# Fitting a nanobody to a Sphingomonas STAS/SEC14 protein

An arginine stands out among the largely nonpolar residues of this site on a STAS/SEC14 domain-containing protein from Sphingomonas. The starting nanobody meets it with a glutamate and a tryptophan. All structures and binding effects here are computed, not measured.

Target: MYDVSFDHDAQLLAIRWHRIFTPDEVVAYTRDVMRQFLAAHFRPGYRLMIDMSACGPQAQETLAALAQHMGPFPKASRIAIVAISAVLRGQVRRVMTQSYMRLFDDAAAARGWVVE

Starting nanobody: QVQLQESGGGLVQPGGSLRLSCSASGSTSRIYIMGWYRQALGKQRELVANILRDGITSYIDSVKGRFTISRDNAKNMVYLQMNSLKPEDTAVYFCNAYLGGFFDDSDNYEYWGQGTQVTVSS

In silico complex, binder last:
């Protein structure tokens, strides 16, 4: 499961993943986050933090579903990912190719950077 | 570039109905989210309703049950059916489009129409 929060002062969408997702759960997850994003009146240029510190490596089919279903989502101005598992960090690095994306192993550091 | 043009505004009595239309033209293949915002005199622009390409909708509480957003993807049209209109619905209504692009490196994915006036007065 996951938790979603919106900090309007920082324009921060913060998501914590509590476990890995199946491809069907990715579809439900992206639709739910989009619905909450619209209801919170967030707009492109927001800050995004995803805390995956409780997660292990993701299945390839889950990674493919994430790439497919997150592509249309409104663009963030900064993305911070928190990951601890060495394999998960490797998976995340392969998709974090843009300068506005950064990987962390500490949630406080991630939050500090993403809201700058 | 995307151009948005609203129509369907006007003067109506309380309890009446109006249907707003918004036509999108230009580079429309990337439009993912369309919506309606409104701005009353002296107030900030506020969301009214959004609709995703796949039909998922969202409304602010004050219009739920009275307003219905819909879209025709083949025609690049979005509509707002406004029923049971109240004086507090008086505002300029703006069409809005987001293009998506979570992984894209460009800076601007949002477009606005010129607005159409809705006045609810007895």
């Amino acid at each position: 499961m996951y938790d979603v929060s919106f900090d309007h002062d920082a324009q921060l969408l913060a998501i914590r993943w509590h476990r890995i997702f199946t491809p069907d759960e990715v579809v439900a997850y992206t639709r739910d986050v989009m619905r909450q994003f619209l209801a919170a009146h967030f707009r492109p240029g927001y800050r995004l933090m995803i805390d995956m510190s409780a997660c292990g490596p993701q299945a390839q089919e889950t990674l493919a579903a994430l790439a497919q279903h997150m592509g249309p989502f409104p663009k963030a101005s900064r993305i911070a990912i928190v990951a601890i598992s060495a394999v998960l960090r490797g998976q995340v690095r392969r998709v974090m190719t843009q300068s506005y994306m950064r990987l962390f192993d500490d949630a406080a550091a991630a939050r500090g950077w993403v809201v700058e | 570039q995307v151009q948005l043009q609203e129509s369907g505004g006007g003067l109506v009595q309380p309890g009446g109905s109006l249907r707003l239309s918004c036509s999108a033209s230009g580079s429309t293949s990337r439009i993912y989210i369309m919506g309606w915002y409104r701005q009353a005199l002296g107030k900030q622009r506020e969301l009214v309703a959004n609709i995703l390409r796949d039909g998922i909708t969202s409304y602010i509480d004050s219009v739920k049950g009275r307003f219905t957003i819909s879209r025709d993807n083949a025609k690049n049209m979005v509509y707002l059916q406004m029923n049971s209109l109240k004086p507090e619905d008086t505002a300029v209504y703006f069409c809005n489009a987001y293009l998506g692009g979570f992984f894209d490196d460009s800076d601007n994915y949002e477009y606005w129409g010129q607005g159409t006036q809705v006045t609810v007065s007895s």

Numbering is sequential along each chain, not by an antibody scheme. Each step mutates the best binder so far, called the working design, and is compared with it.

## Y98Q

Binder Tyr98, in CDR3, rests on target Pro44. Is predicted binding worse or better with Y98Q?

Result: Neither; it is about unchanged, and Tyr98 stays. Glutamine also reaches Pro44, suggesting that the aromatic ring adds little.

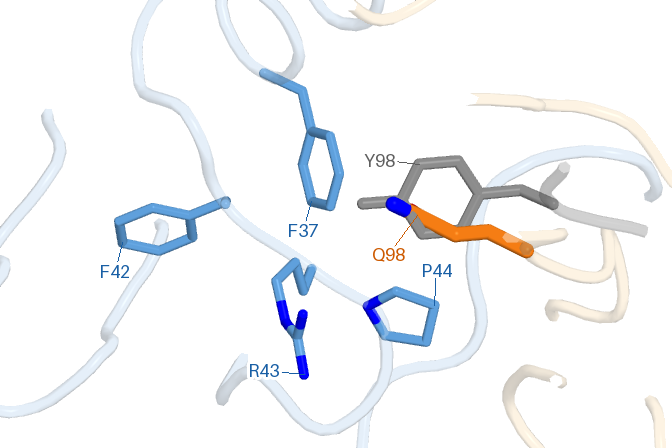
Y98Q, with the old side chain gray, the new one orange, and target Phe37, Arg43 and Pro44 blue. Each close-up shows one of several predicted models, with close polar atoms joined by dashes; the text counts only contacts that most of the models share.

## F102W and E110T

In CDR3, Phe102 nestles among target Leu48, Met70, Gly71, Phe73 and Ile79, while binder Glu110 forms a salt bridge with target Arg43. What do F102W and E110T do to complex formation?

Result: It is predicted to be disfavoured, and both are dropped. The model cannot place this binder reliably, so contacts offer no explanation.

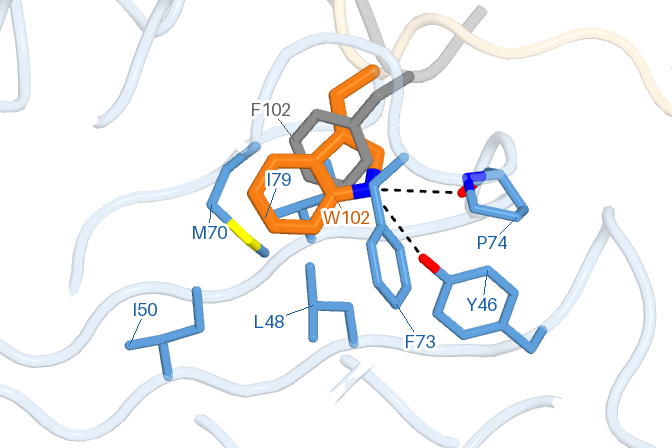
F102W among target Leu48, Met70, Phe73 and Ile79.

## S106G

Ser106 of CDR3 only grazes target Lys75. Should S106G be considered a downgrade?

Result: No, it is predicted to be a lateral move, and serine stays. Glycine also grazes Lys75, so the side chain probably matters little.

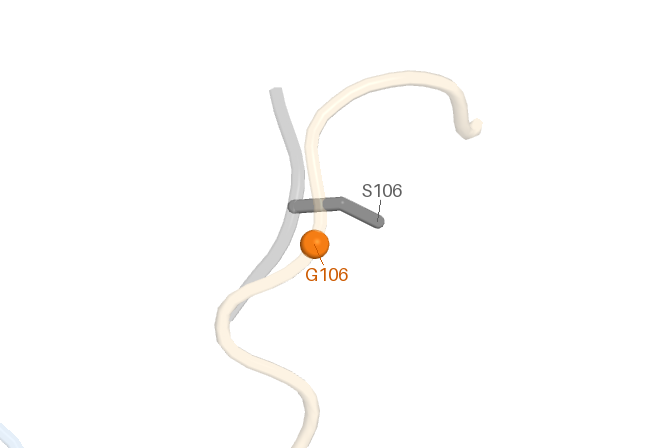
S106G, with no target residue near enough to draw.

## Y98V

Binder Tyr98 still leans on target Pro44. Is predicted binding worse or better with Y98V?

Result: Far better, and Val98 joins the working design. It touches both target Pro44 and Pro74. Binder Gly101 gains a backbone hydrogen bond with target Phe73, and binder Ile56 reaches target Arg35. A compact nonpolar side chain may let the surfaces settle closer.

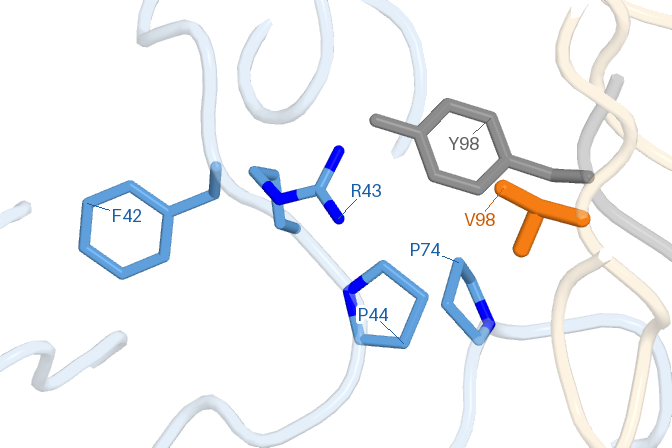
Y98V beside target Arg43, Pro44 and Pro74.

## V98I

Binder Val98 sits against target Pro44 and Pro74. Is V98I, which adds one carbon, a downgrade?

Result: Yes, a predicted downgrade, so valine stays. Isoleucine touches the same prolines, but binder Asp104 and Ser106 lose backbone hydrogen bonds to the target. The extra bulk may displace CDR3.

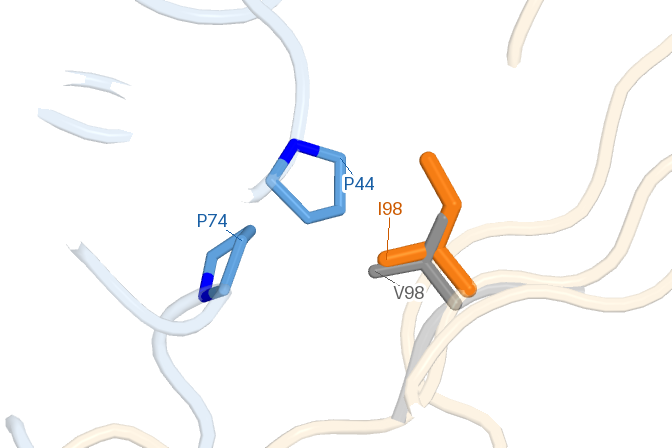
V98I against target Pro44 and Pro74.

## I33K

Ile33 of CDR1 contacts Leu38 on a target helix. Does I33K count as a downgrade?

Result: Yes, a large one by prediction, and isoleucine stays. No dependable binding arrangement emerges. A plausible cause is the cost of putting a charge against a nonpolar surface.

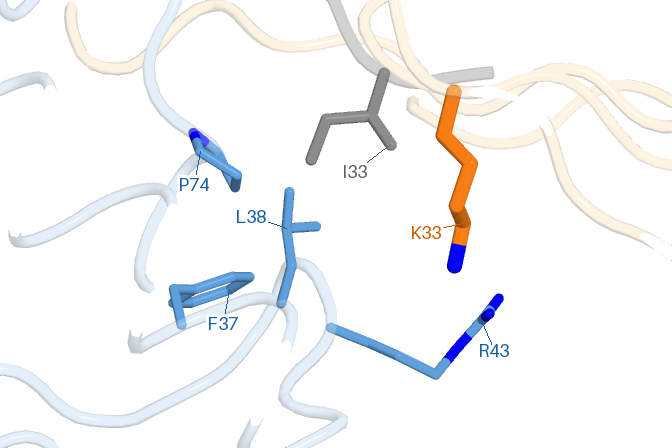
I33K near target Phe37, Leu38, Arg43 and Pro74.

## F102L and E110D

Binder Phe102 occupies the nonpolar pocket around target Leu48, and binder Glu110 pairs with target Arg43. Is predicted binding worse or better with F102L and E110D?

Result: Better, and both are carried forward. Leu102 touches target Leu48, Met70, Phe73 and Ile79, and its backbone hydrogen-bonds to target Tyr100. Asp110 keeps the salt bridge and adds contact with target Pro44. Smaller side chains of similar chemistry may fit more snugly, but this step cannot divide the credit.

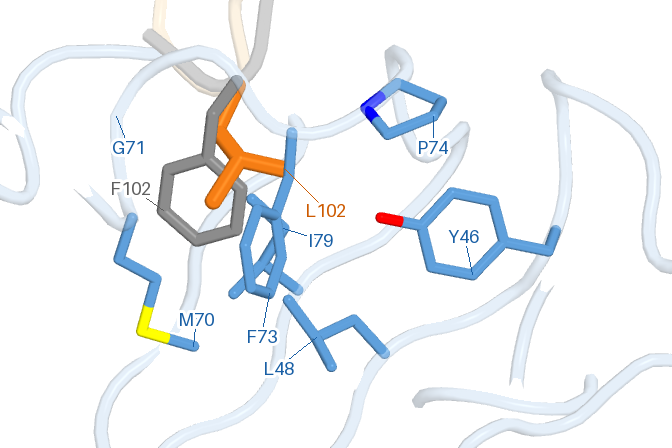
F102L among target Leu48, Met70, Phe73 and Ile79.

## L102F

Binder Leu102 lies against target Leu48, Met70, Phe73 and Ile79. How does the reversal L102F alone affect complex formation?

Result: It is predicted to be disfavoured, so leucine stays, its advantage now isolated. Phenylalanine still fills the pocket, but binder Tyr32 leaves target Pro74, and binder Gly101 loses its backbone bond with target Pro72. The ring seems to fit at its neighbours' expense.

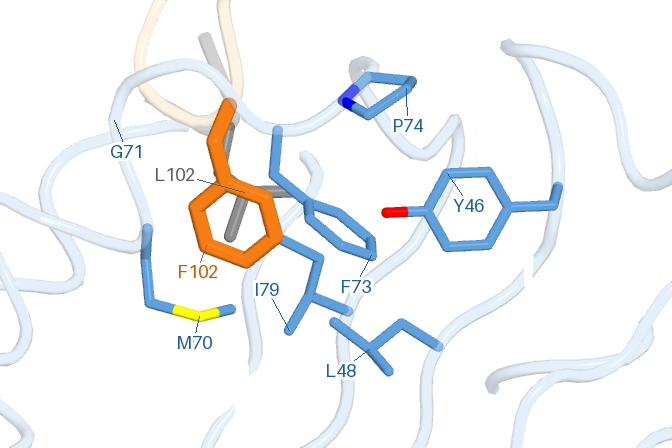
L102F among target Leu48, Met70, Phe73 and Ile79.

## I56V

Ile56 of CDR2 lies along target Arg31 and Arg35. Is I56V a downgrade?

Result: No, essentially a lateral move in the prediction, and isoleucine stays. Valine retains only Arg35, suggesting that the contact with Arg31 is worth little here.

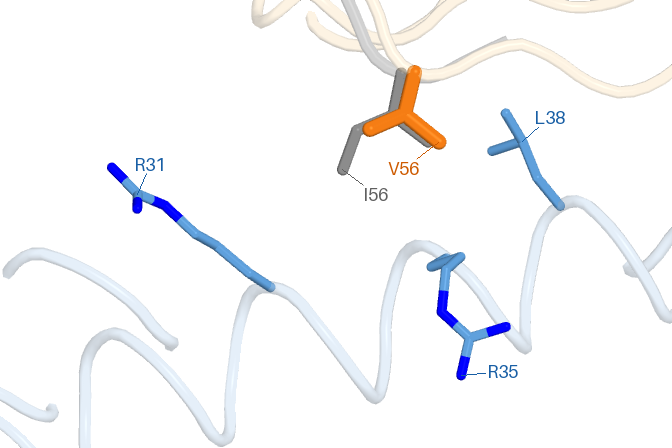
I56V beside target Arg31, Arg35 and Leu38.

## L99P and F103W

In CDR3, Leu99 skims target Pro74 and Lys75, while binder Phe103 contacts target Val95 and Met101 and bonds through its backbone to target Tyr100. Is predicted binding worse or better with L99P and F103W?

Result: Better, and both enter the working design. Trp103 lies against target Ala67, Met70 and Met101 and hydrogen-bonds to the Ala67 backbone, which a phenyl ring cannot do. Pro99 hardly meets the target but may stiffen the loop. Either mutation could account for the gain.

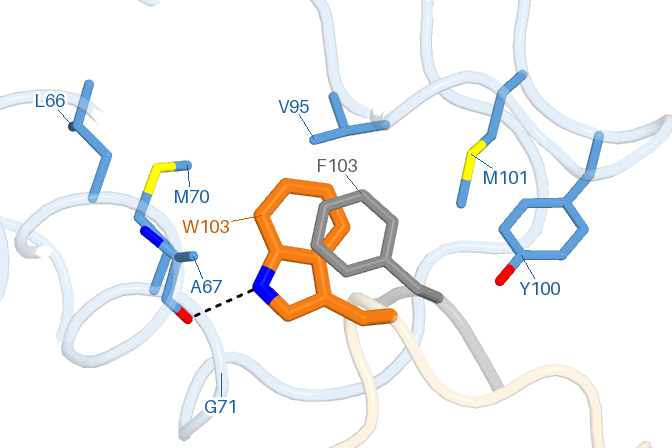
F103W near target Ala67, Met70, Val95 and Met101.

## D54Q and Y109Q

Asp54 of CDR2 forms a salt bridge with target Arg31, and Tyr109 of CDR3 covers target Pro44, Gly45 and Lys75. What do D54Q and Y109Q do to complex formation?

Result: It is predicted to be strongly disfavoured, and neither is kept. Gln54 merely brushes Arg31, and Gln109 finds no lasting contact. The lost charge pair, the lost ring or both may be responsible.

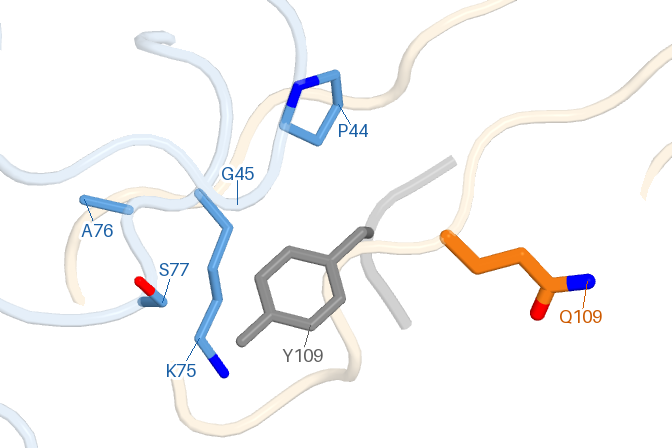
Y109Q beside target Pro44, Gly45 and Lys75.

## V98P and D104S

Binder Val98 touches target Pro44 and Pro74, while the backbone of CDR3's Asp104 hydrogen-bonds to target Lys75 and Tyr100. Is V98P with D104S a downgrade?

Result: Yes, a large predicted downgrade, and both are discarded. Pro98 still meets the target prolines, but Ser104 holds no stable contact. Proline may distort the loop, or aspartate may have helped shape it.

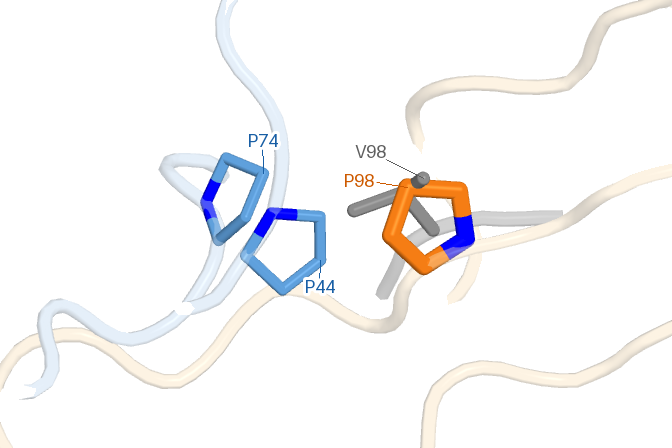
V98P against target Pro44 and Pro74.

## L52Q and P99L

Leu52 of CDR2 rests on target Met34 and Leu38, while binder Pro99 lightly brushes target Phe73 and Pro74. Is predicted binding worse or better with L52Q and P99L?

Result: Far worse, so the working design stands. Gln52 loses Met34, Leu99 remains peripheral, and binder Trp103 loses its hydrogen bond to target Ala67. Polarity against the helix and a looser CDR3 are both possible causes.

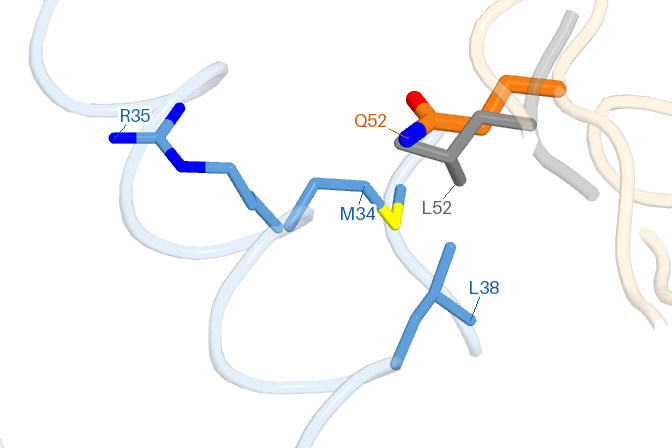
L52Q beside target Met34, Arg35 and Leu38.

## L102W and Y109L

Binder Leu102 reaches target Leu48 in the pocket, and binder Tyr109 spans target Pro44, Gly45 and Lys75. How do L102W and Y109L affect complex formation?

Result: It is predicted to be disfavoured, and both are dropped. Trp102 trades target Leu48 for Met101, Leu109 misses Gly45, and binder Trp103 leaves target Ala67. Tryptophan may be too bulky for the pocket, though Y109L could share the blame.

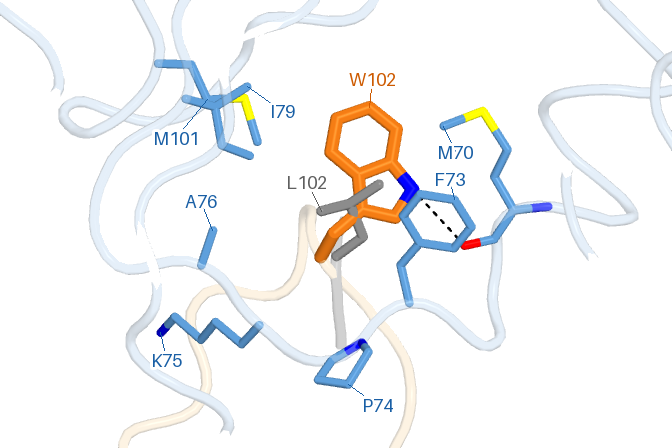
L102W among target Met70, Phe73, Ile79 and Met101.

## I33G and D54E

Binder Ile33 now touches target Met34, Phe37 and Leu38, and binder Asp54 pairs with target Arg31. Should I33G with D54E be considered a downgrade?

Result: Yes, a severe one is predicted, and neither is kept. Neither new residue holds on to the target, and binder Ser58 loses its hydrogen bonds to target Leu38 and His41. Glycine probably leaves a gap, and glutamate misses the salt bridge despite its charge. Their separate costs are unknown.

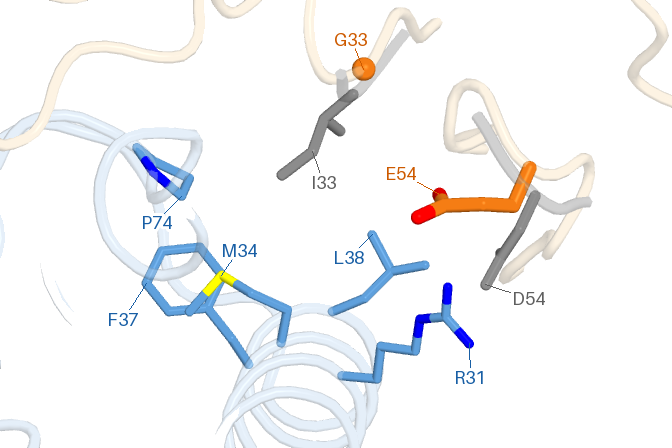
I33G and D54E near target Arg31, Met34, Phe37 and Leu38.

## L102E

Binder Leu102 is surrounded by target Leu48, Met70, Phe73 and Ile79. Is predicted binding worse or better with L102E?

Result: Far worse, and leucine stays. Glu102 makes no persistent contact, and binder Trp103 lets go of target Ala67. Burying a carboxylate in this oily pocket is probably too costly.

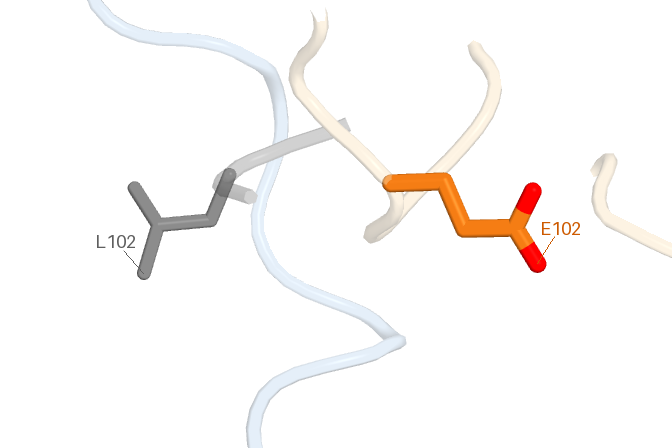
L102E, with the old binder overlaid on the new pose and no target residue near enough to draw.

## L102Y and D110S

Binder Leu102 fills the same pocket, while binder Asp110 pairs with target Arg43 and touches Pro44. What do L102Y and D110S do to complex formation?

Result: It is predicted to be disfavoured, and both are set aside. Tyr102 keeps the pocket contacts and adds target Gly71 and Met101, but Ser110 cannot form the salt bridge, and binder Tyr37 loses its hydrogen bond to Arg43. The weakened hold on the arginine, the larger pocket residue or both may explain the decline.

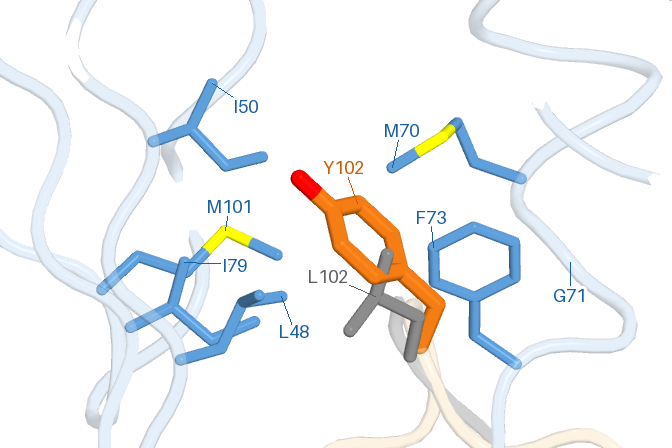
L102Y among target Leu48, Met70, Phe73, Ile79 and Met101.

## What the target wants

The best design carries Y98V, L99P, F102L, F103W and E110D. It is predicted to bind far better than the starting nanobody, with a confidently modelled interface.

Final nanobody: QVQLQESGGGLVQPGGSLRLSCSASGSTSRIYIMGWYRQALGKQRELVANILRDGITSYIDSVKGRFTISRDNAKNMVYLQMNSLKPEDTAVYFCNAVPGGLWDDSDNYDYWGQGTQVTVSS

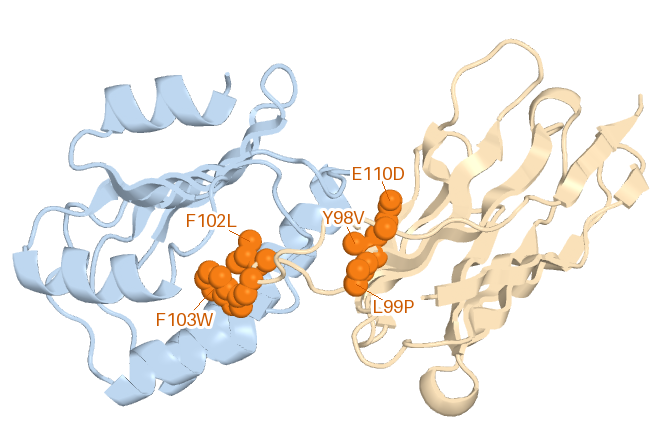
The final complex, with the target pale blue, the binder pale orange and the mutated side chains as orange spheres.

The predictions favour compact nonpolar side chains in CDR3: valine at 98 against target Pro44 and Pro74, and leucine at 102 in the pocket of target Leu48, Met70, Phe73 and Ile79. They also favour keeping the hydrophobic binder Ile33 against the target helix around Leu38. Single mutations support each of these choices.

Paired mutations give less certain support to binder Pro99 with Trp103, a nonpolar Leu52, an aromatic Tyr109, and aspartates at 54 and 110 facing target Arg31 and Arg43. Binder positions 56 and 106 tolerate slight trimming.

The predictions argue against lysine at binder position 33, glutamate or aromatic rings at 102, and side chains larger than valine at 98. A bigger residue can keep its own contacts while costing its neighbours theirs, so each mutation needs judging across the whole interface.